The target is large ribosomal subunit protein uL23 from the Patescibacteria group.

Target sequence: MNSVLKKPILTEKTMQLASRGVFTFEVDAQADKRRIAGSVAGMYKVSVREVRTVIMHGKSRRTGKRRSVIRKPDWKKAFVRLADGQTIDAFQIGQADEKK

Starting nanobody, numbered sequentially along the chain: EVQLVESGGGTVQPGGSLRLSCEVSGTTVEFHNMGWDRQAPGKQRELVATILVWGRTNYADSVKGRFAISRDKDKNTVYLEMNNLKPEDTAVYYCDVSVGGSSYGGSEKSWGQGTQVTVSS

Modelled complex:
């Protein structure tokens, strides 16, 4: 699958970042910043100013089989800054009226 | 390019039910806020229902309790279940997607071609 973007990360913290023009996504662990920027720009029709990435290491957790511990796969988080004045509606709490 | 194709409309008697479908291509329904609008002859287009990426749903007062919006990510499709239909529900129904991002401070919606719903005795 060519999909670079796996899902938007929507939490109280990431919504605060969105109000400052930074939008947070889970992305393909092998995607570089250039591919991430292109995918966001194409998906949402926006201009990307900057991409920062962090590798998130899988958390250990208890399975249903007592004392068994499995480690989830690593995943990549991307912080995507858009050009001034641009937004992504998915990160807003409500649907805005269109003024066209 | 995002494309939306509505289907499921038709003619039904008052009190009847219909389920509208909106097949989406060019994007993934889970990445955008989506909804249904309708426009009756001689009236302004009005928002009927929305489903947010967060999963929250909202409805116009005139349809609350009678209509239900949902989505199926595996089929990349959004549905509008319409129950207890009334003559005032007669309209062309449009599926919409809110594409984020605008250089001038607003988001754009994309709509499909619409599907006619007619409620008459």
């Amino acid at each position: 699958m060519n999909s670079v973007l796996k899902k938007p990360i929507l939490t109280e913290k990431t919504m605060q970042l969105a109000s400052r023009g930074v939008f947070t996504f889970e992305v393909d662990a092998q995607a570089d910043k250039r591919r991430i920027a292109g995918s966001v720009a194409g998906m949402y029709k926006v201009s990307v100013r900057e991409v920062r990435t962090v590798i998130m290491h899988g958390k250990s957790r208890r399975t249903g089989k007592r004392r068994s511990v499995i480690r989830k796969p690593d995943w990549k988080k991307a912080f995507v800054r858009l050009a001034d004045g641009q937004t992504i509606d998915a990160f807003q709490i409500g649907q805005a009226d269109e003024k066209k | 390019e995002v494309q939306l194709v509505e289907s499921g409309g038709g003619t039904v008697q008052p009190g009847g039910s219909l389920r509208l479908s909106c097949e989406v291509s060019g994007t993934t329904v889970e990445f955008h806020n989506m909804g249904w609008d309708r426009q009756a002859p001689g009236k302004q287009r009005e928002l009927v229902a929305t489903i947010l990426v967060w999963g929250r749903t909202n409805y116009a007062d005139s349809v609350k309790g009678r209509f239900a919006i949902s989505r199926d990510k595996d089929k990349n499709t959004v549905y509008l279940e319409m129950n207890n239909l009334k003559p005032e529900d007669t309209a062309v129904y449009y599926c919409d997607v809110s594409v984020g991002g605008s250089s001038y401070g607003g988001s754009e919606k994309s709509w499909g071609q619409g599907t006619q719903v007619t409620v008459s005795s």

Every structure and outcome here comes from a prediction model, and none is a measurement of real binding.

## Variant 1: positions 31 and 102

We begin by changing the nanobody's phenylalanine 31 to serine and serine 102 to asparagine. The predicted effect is negative, and the starting design remains the current lead.

Phe31, in CDR1, rests against the target's Leu5, Lys6, Lys7, Pro8 and Met43, while its backbone hydrogen-bonds to Tyr44. Ser102, in CDR3, only grazes target residues 85 to 87. The variant cannot be placed reliably. Losing the ring is the likelier cause, though the mutations are not tested separately.

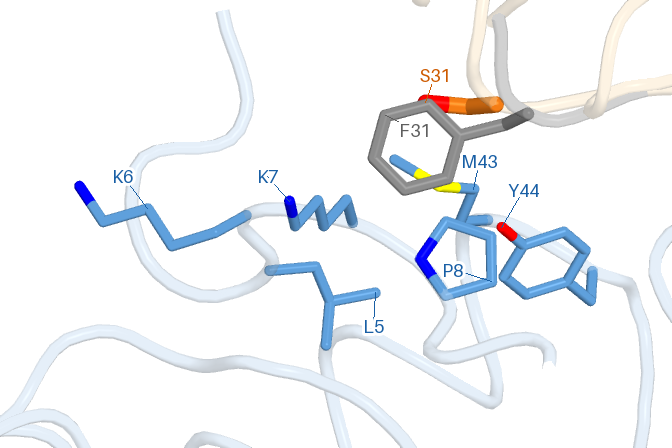
Phenylalanine 31 to serine near the target's Leu5, Pro8, Met43 and Tyr44, with the old side chain gray, the new one orange and target residues blue. The close-ups each come from a single predicted structure, whose polar contacts are dashed; the discussion ignores those that don't recur across predictions.

## Variant 2: positions 32 and 53

Next come histidine 32 to tryptophan and valine 53 to methionine. Together they are predicted to diminish binding, so neither is kept.

His32 lies against the target's Met43 and Tyr44, and Val53, in CDR2, against Leu10 and Ala90. Both replacements are bigger, and either might crowd its site, but without a dependable pose we cannot tell which.

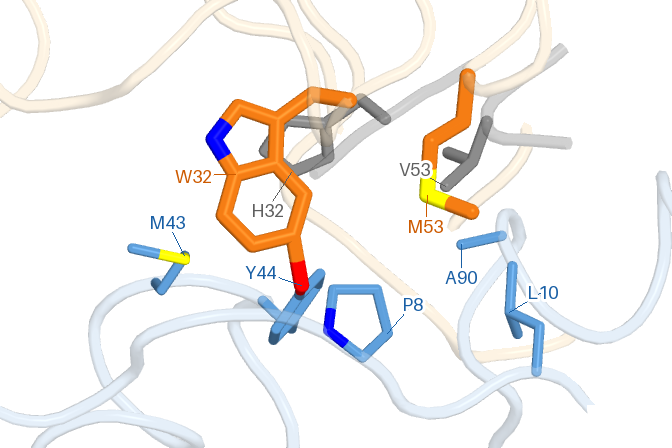
Histidine 32 to tryptophan and valine 53 to methionine, with the target's Leu10, Met43, Tyr44 and Ala90.

## Variant 3: positions 98 and 101

In CDR3, we take serine 98 to phenylalanine and glycine 101 to lysine. The modelled interaction gets stronger, and this becomes the current lead.

Phe98 meets the target's Asp89, as serine did. Lys101 preserves glycine's backbone pairing with the target's Thr87 and adds another hydrogen bond from its backbone to that residue. The pose shifts, and the nanobody's Val99 now pairs its backbone with Asp89. Replacing a flexible glycine may help the loop settle, although the credit belongs to both mutations jointly.

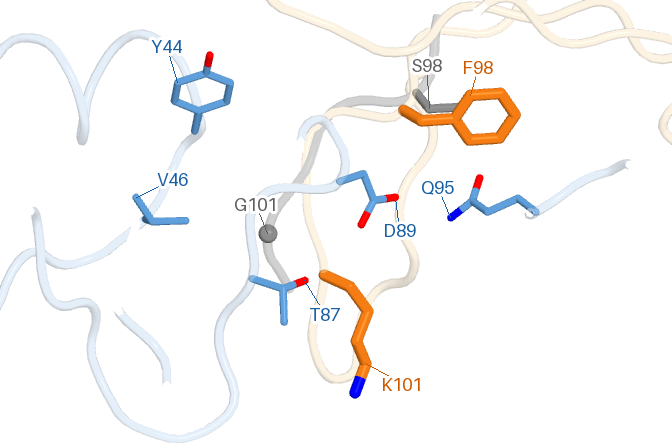
Serine 98 to phenylalanine and glycine 101 to lysine, with the target's Thr87 and Asp89.

## Variant 4: positions 31, 99 and 102

This variant combines phenylalanine 31 to alanine, valine 99 to isoleucine and serine 102 to threonine. It is predicted to destabilize the complex severely and is set aside.

No trustworthy pose emerges. Val99 sat against the target's Tyr44 and Ser102 merely brushed Gln86, and each gains just a methyl group. Alanine, however, strips away the ring that covered the patch around the target's Pro8 and Met43, making it the main suspect.

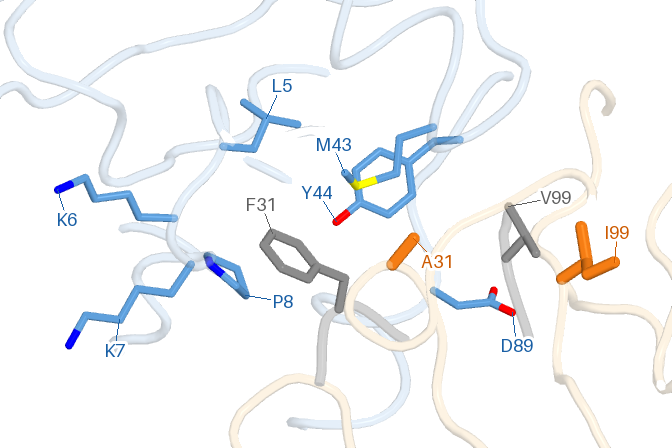
Phenylalanine 31 to alanine and valine 99 to isoleucine, with the target's Pro8, Met43, Tyr44 and Asp89.

## Variant 5: position 54

Here we have one mutation in CDR2, tryptophan 54 to phenylalanine. The predicted effect is about neutral, and the current lead stands.

Tryptophan touches the target's Leu10, Thr11 and Met15. Phenylalanine retains Leu10 and trades the others for Ile93. This largely hydrophobic surface apparently accepts either ring.

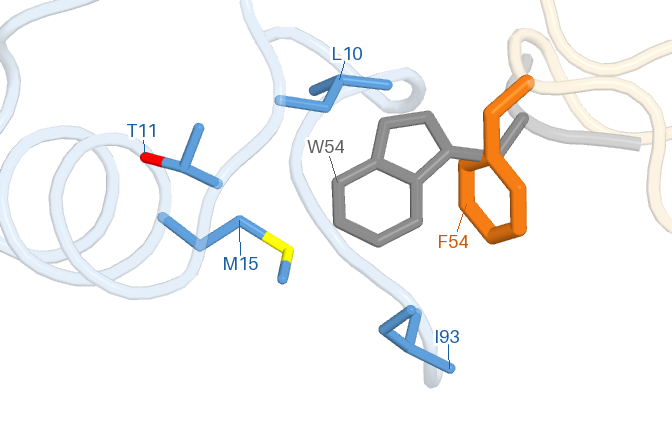
Tryptophan 54 to phenylalanine, with the target's Leu10, Thr11, Met15 and Ile93.

## Variant 6: positions 99 and 100

Now consider valine 99 to phenylalanine with glycine 100 to aspartate. The pair is expected to reduce affinity sharply, and we drop it.

Val99 contacts the target's Tyr44 and bonds to the Asp89 backbone, while Gly100 skims Thr87, Ile88 and Asp89. The variant's placement is uncertain. A ring may be too bulky at 99, and aspartate could put a negative charge close to that of Asp89.

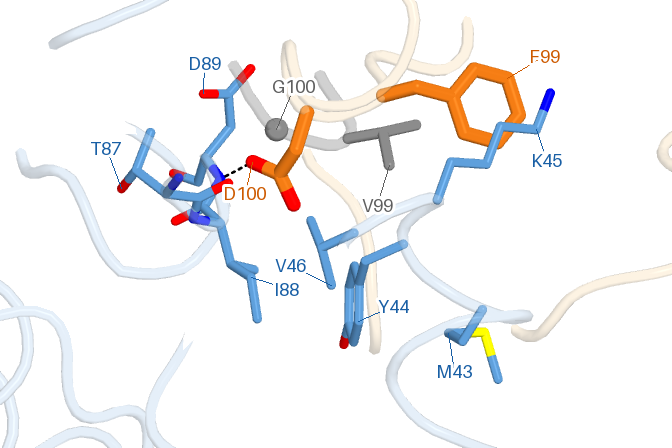
Valine 99 to phenylalanine and glycine 100 to aspartate, with the target's Tyr44, Thr87, Ile88 and Asp89.

## Variant 7: positions 50, 56 and 100

We try threonine 50 to tyrosine, arginine 56 to tyrosine and glycine 100 to leucine. The modelled interaction gets much weaker, leaving the current lead in place.

Neither CDR2 residue, Thr50 or Arg56, had a consistent target contact, whereas Gly100 runs alongside the target's Thr87 to Asp89. Leucine may not fit between the backbone bonds made by its neighbours. With no clear pose, though, the tyrosines cannot be excluded as causes.

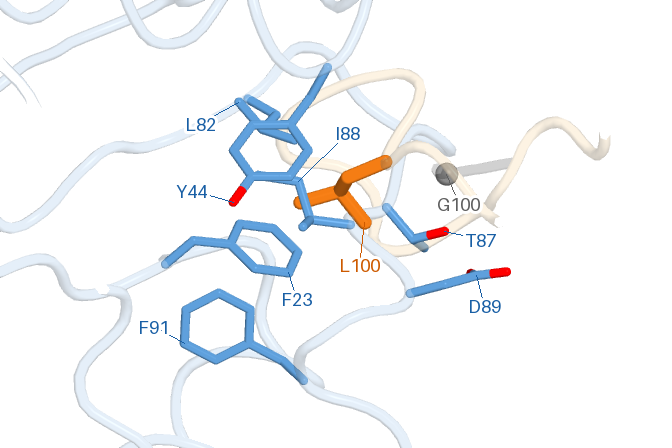
Glycine 100 to leucine, with the variant overlaid on the earlier pose near the target's Tyr44, Thr87, Ile88 and Asp89.

## Variant 8: position 31

What about phenylalanine 31 to tyrosine, on its own? The predicted effect is strongly negative, so phenylalanine stays.

Only a hydroxyl is added, yet the model can no longer seat the nanobody with confidence. Phe31 nestles among the target's residues 5 to 8, Met43 and Tyr44. The site may offer neither room nor a partner for a polar tip. Since the smaller substitutions also accompanied losses, a close fit to phenylalanine seems likely.

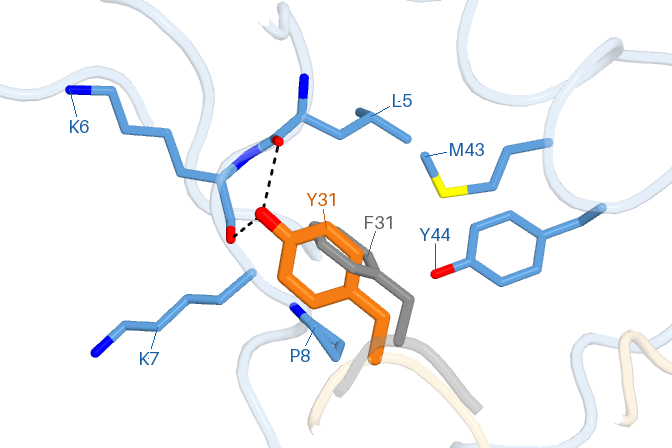
Phenylalanine 31 to tyrosine, with the target's Leu5, Lys6, Lys7, Pro8, Met43 and Tyr44.

## Variant 9: position 103

Further along CDR3, we change serine 103 to lysine. This is predicted to boost binding, and the variant takes over as the current lead.

Serine had no lasting contact. Lys103 lies against the target's Lys45 and Val46 and pairs its backbone with that of Lys45. Two lysines would not attract by charge, so the benefit probably comes from the backbone bond and packing by the long side chain.

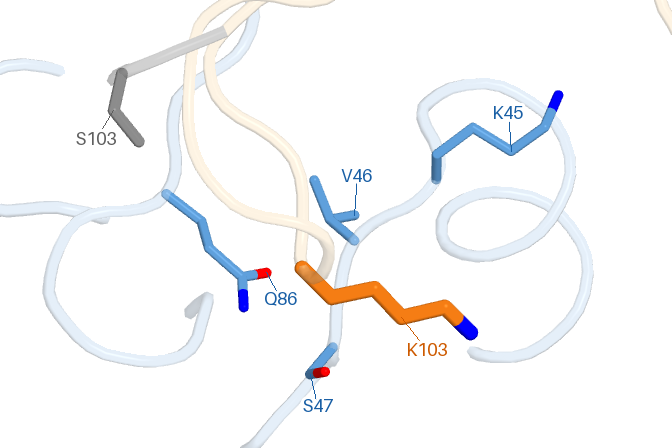
Serine 103 to lysine, with the old binder overlaid on the new pose near the target's Lys45 and Val46.

## Variant 10: positions 28, 98 and 99

The mutations here are threonine 28 to serine, phenylalanine 98 to proline and valine 99 to threonine. They are expected to reduce affinity greatly, and none is carried forward.

Position 28, in CDR1, loses a faint contact with the target's Asn2. Pro98 does press on the target's Asp89, but the more polar Thr99 hardly reaches Tyr44 and lacks the backbone bond to Asp89. As the pose shifts, Lys101 loses a bond to Thr87, and Thr-free positions 102 and 103 lose their packing and backbone bond, respectively, with the target's Lys45. Proline's constrained backbone may help pull the loop out of alignment.

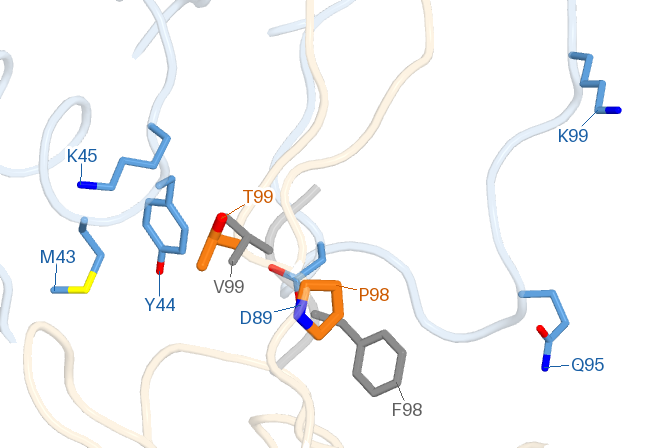
Phenylalanine 98 to proline and valine 99 to threonine, with the target's Tyr44, Lys45 and Asp89.

## Variant 11: positions 32, 99 and 102

We now combine histidine 32 to tryptophan, valine 99 to isoleucine and serine 102 to threonine. The trio is predicted to stabilize the complex and becomes the current lead.

Each keeps its target partners: Met43 and Tyr44 for Trp32, Tyr44 and the Asp89 backbone for Ile99, and Lys45 for Thr102. Larger side chains may fill these sites more fully. Elsewhere, Asn33 gains a hydrogen bond to the target's Asp89, Phe98 settles against that residue, and Glu108 forms a salt bridge with Lys45, although Phe31 stops packing against Tyr44.

All three mutations appeared in earlier setbacks. That points toward Met53 and Ala31 as the problems then, though the background has also changed.

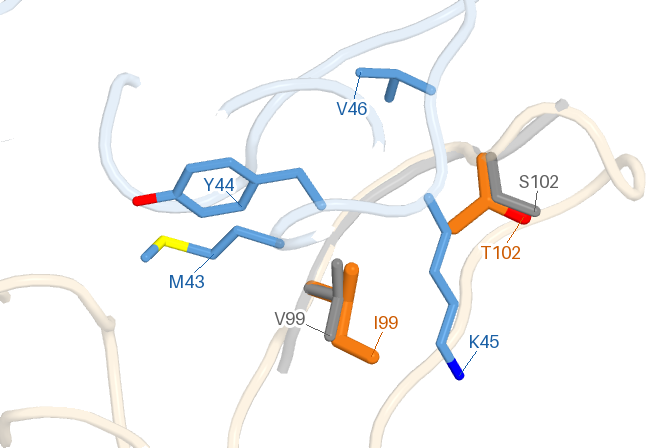
Valine 99 to isoleucine and serine 102 to threonine, with the target's Met43, Tyr44, Lys45 and Val46.

## Variant 12: positions 98 and 99

Next are phenylalanine 98 to histidine and isoleucine 99 to phenylalanine. The modelled interaction becomes far weaker, and both are discarded.

His98 makes only glancing contact with the target's Asp89. Phe99 reaches Tyr44 and Lys45 but forfeits the backbone bond to Asp89. The ring may push the backbones apart, which would also fit variant 6.

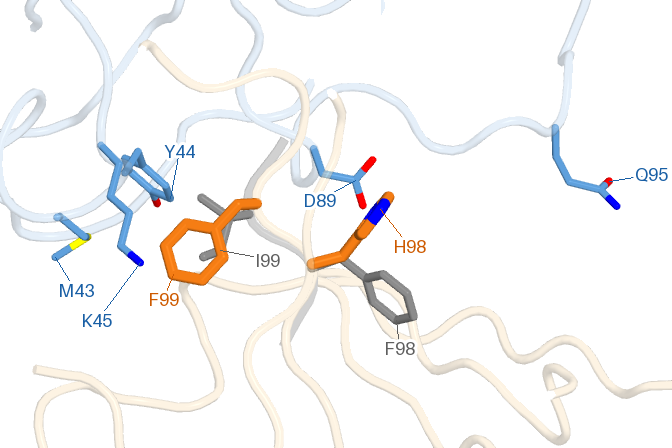
Phenylalanine 98 to histidine and isoleucine 99 to phenylalanine, with the target's Tyr44, Lys45 and Asp89.

## Variant 13: positions 52 and 100

We pair leucine 52 to phenylalanine with glycine 100 to serine. This is predicted to diminish binding substantially, so the current lead holds.

In CDR2, Phe52 leans on the target's Ile93, which leucine only grazed, and Ser100 stays in light contact with Thr87 to Asp89. However, the nanobody's Tyr104 and Glu108 both lose hold of the target's Lys45. Perhaps the loop needs glycine's conformational freedom, since every replacement at 100 has accompanied a large loss, though never as a lone mutation.

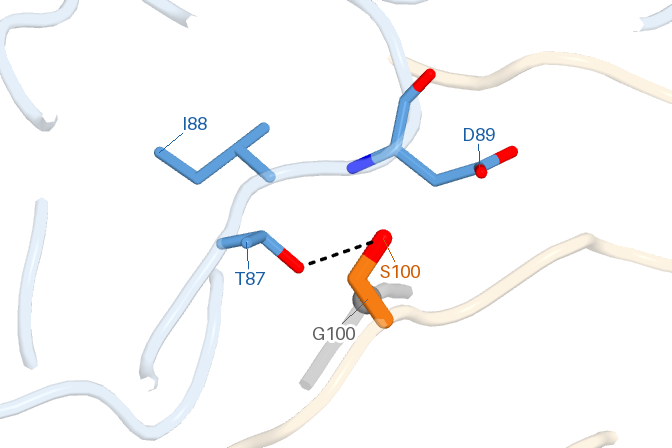
Glycine 100 to serine, with the target's Thr87, Ile88 and Asp89.

## Variant 14: positions 52 and 98

Now we take leucine 52 to tyrosine and phenylalanine 98 to tyrosine. Predicted binding is essentially unchanged, and we keep the current lead.

Tyr52 contacts the target's Ile93 and Gly94, Tyr98 remains against Asp89, and Asn33 gains a hydrogen bond to the target's Gln92 backbone. Why these additions bring no benefit is unclear. Still, a ring seems tolerable at 52, which strengthens the suspicion about Ser100.

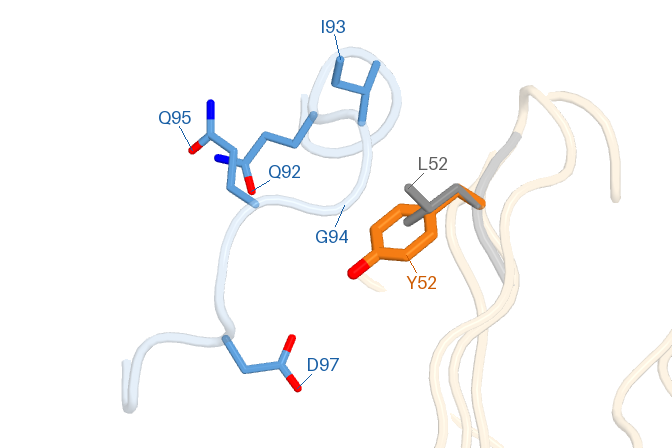
Leucine 52 to tyrosine, with the target's Gln92, Ile93 and Gly94.

## Variant 15: position 53

This variant changes just valine 53 to isoleucine. It is predicted to destabilize the complex, and valine is retained.

Isoleucine keeps the target's Leu10 and Ala90 and also reaches Pro8, so no lost contact explains the result. The site may already be full with valine, consistent with the earlier methionine variant.

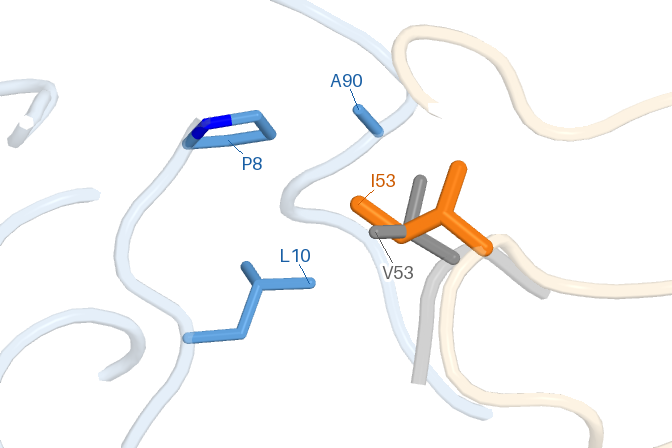
Valine 53 to isoleucine, with the target's Pro8, Leu10 and Ala90.

## Variant 16: positions 31 and 54

Consider phenylalanine 31 to valine together with tryptophan 54 to aspartate. The predicted effect is heavily negative, and neither is adopted.

The model finds no convincing arrangement. Valine probably cannot span the target patch from Leu5 to Met43 as the ring did, and aspartate would bring a charge to hydrophobic Leu10. Either could be responsible.

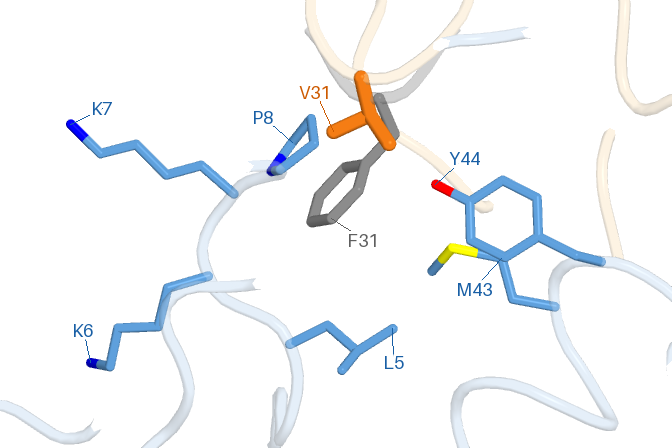
Phenylalanine 31 to valine, with the variant overlaid on the earlier pose near the target's Leu5, Pro8, Met43 and Tyr44.

## Variant 17: positions 54 and 104

We change tryptophan 54 to valine and tyrosine 104 to asparagine. The pair is expected to enhance affinity and becomes the current lead.

Val54 still meets the target's Leu10, so a ring appears unnecessary there. Asn104 only brushes the target's Lys45, where tyrosine sat firmly. Meanwhile Ile99 gains contact with Lys45 and Asn33 bonds to the Gln92 backbone, while Lys103 leaves Val46. Shedding bulk may let the loops settle better, but we cannot separate the mutations' contributions.

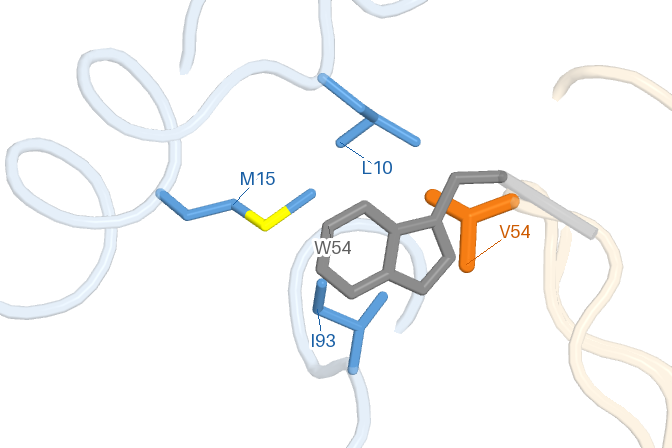
Tryptophan 54 to valine, with the target's Leu10, Met15 and Ile93.

## What the target wants

That last variant is the best overall, with a confidently modelled interface and much stronger predicted binding than the start. It carries Trp32, Val54, Phe98, Ile99, Lys101, Thr102, Lys103 and Asn104.

Final sequence: EVQLVESGGGTVQPGGSLRLSCEVSGTTVEFWNMGWDRQAPGKQRELVATILVVGRTNYADSVKGRFAISRDKDKNTVYLEMNNLKPEDTAVYYCDVFIGKTKNGGSEKSWGQGTQVTVSS

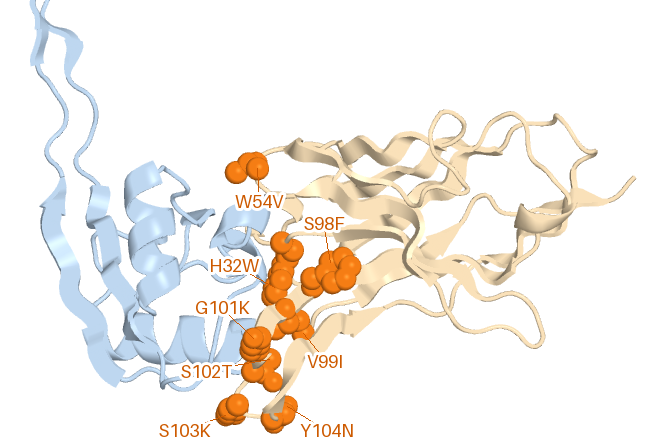
The final complex, with the target pale blue, the binder pale orange and side chains that differ from the start as orange spheres.

The predictions favor phenylalanine at binder position 31, against the target's residues 5 to 8 and Met43, with an aromatic neighbour at 32 on Met43 and Tyr44. Asn33 supplies hydrogen bonds to the target's Asp89 and Gln92. In CDR2, they favor compact valine at 53 and a hydrophobic residue, not necessarily large, at 54, both facing the target's Leu10.

In CDR3, they favor backbone pairing: Ile99 with the target's Asp89, Lys101 with Thr87, and Lys103 with Lys45. A phenylalanine or tyrosine ring suits position 98, while Thr102 and negatively charged Glu108 also engage the target's Lys45.

They disfavor replacing Phe31, even with tyrosine, or enlarging Val53. On less direct evidence from combined mutations, they also argue against a charge at 54, proline or histidine at 98, a ring or polar residue at 99, and replacing glycine at 100.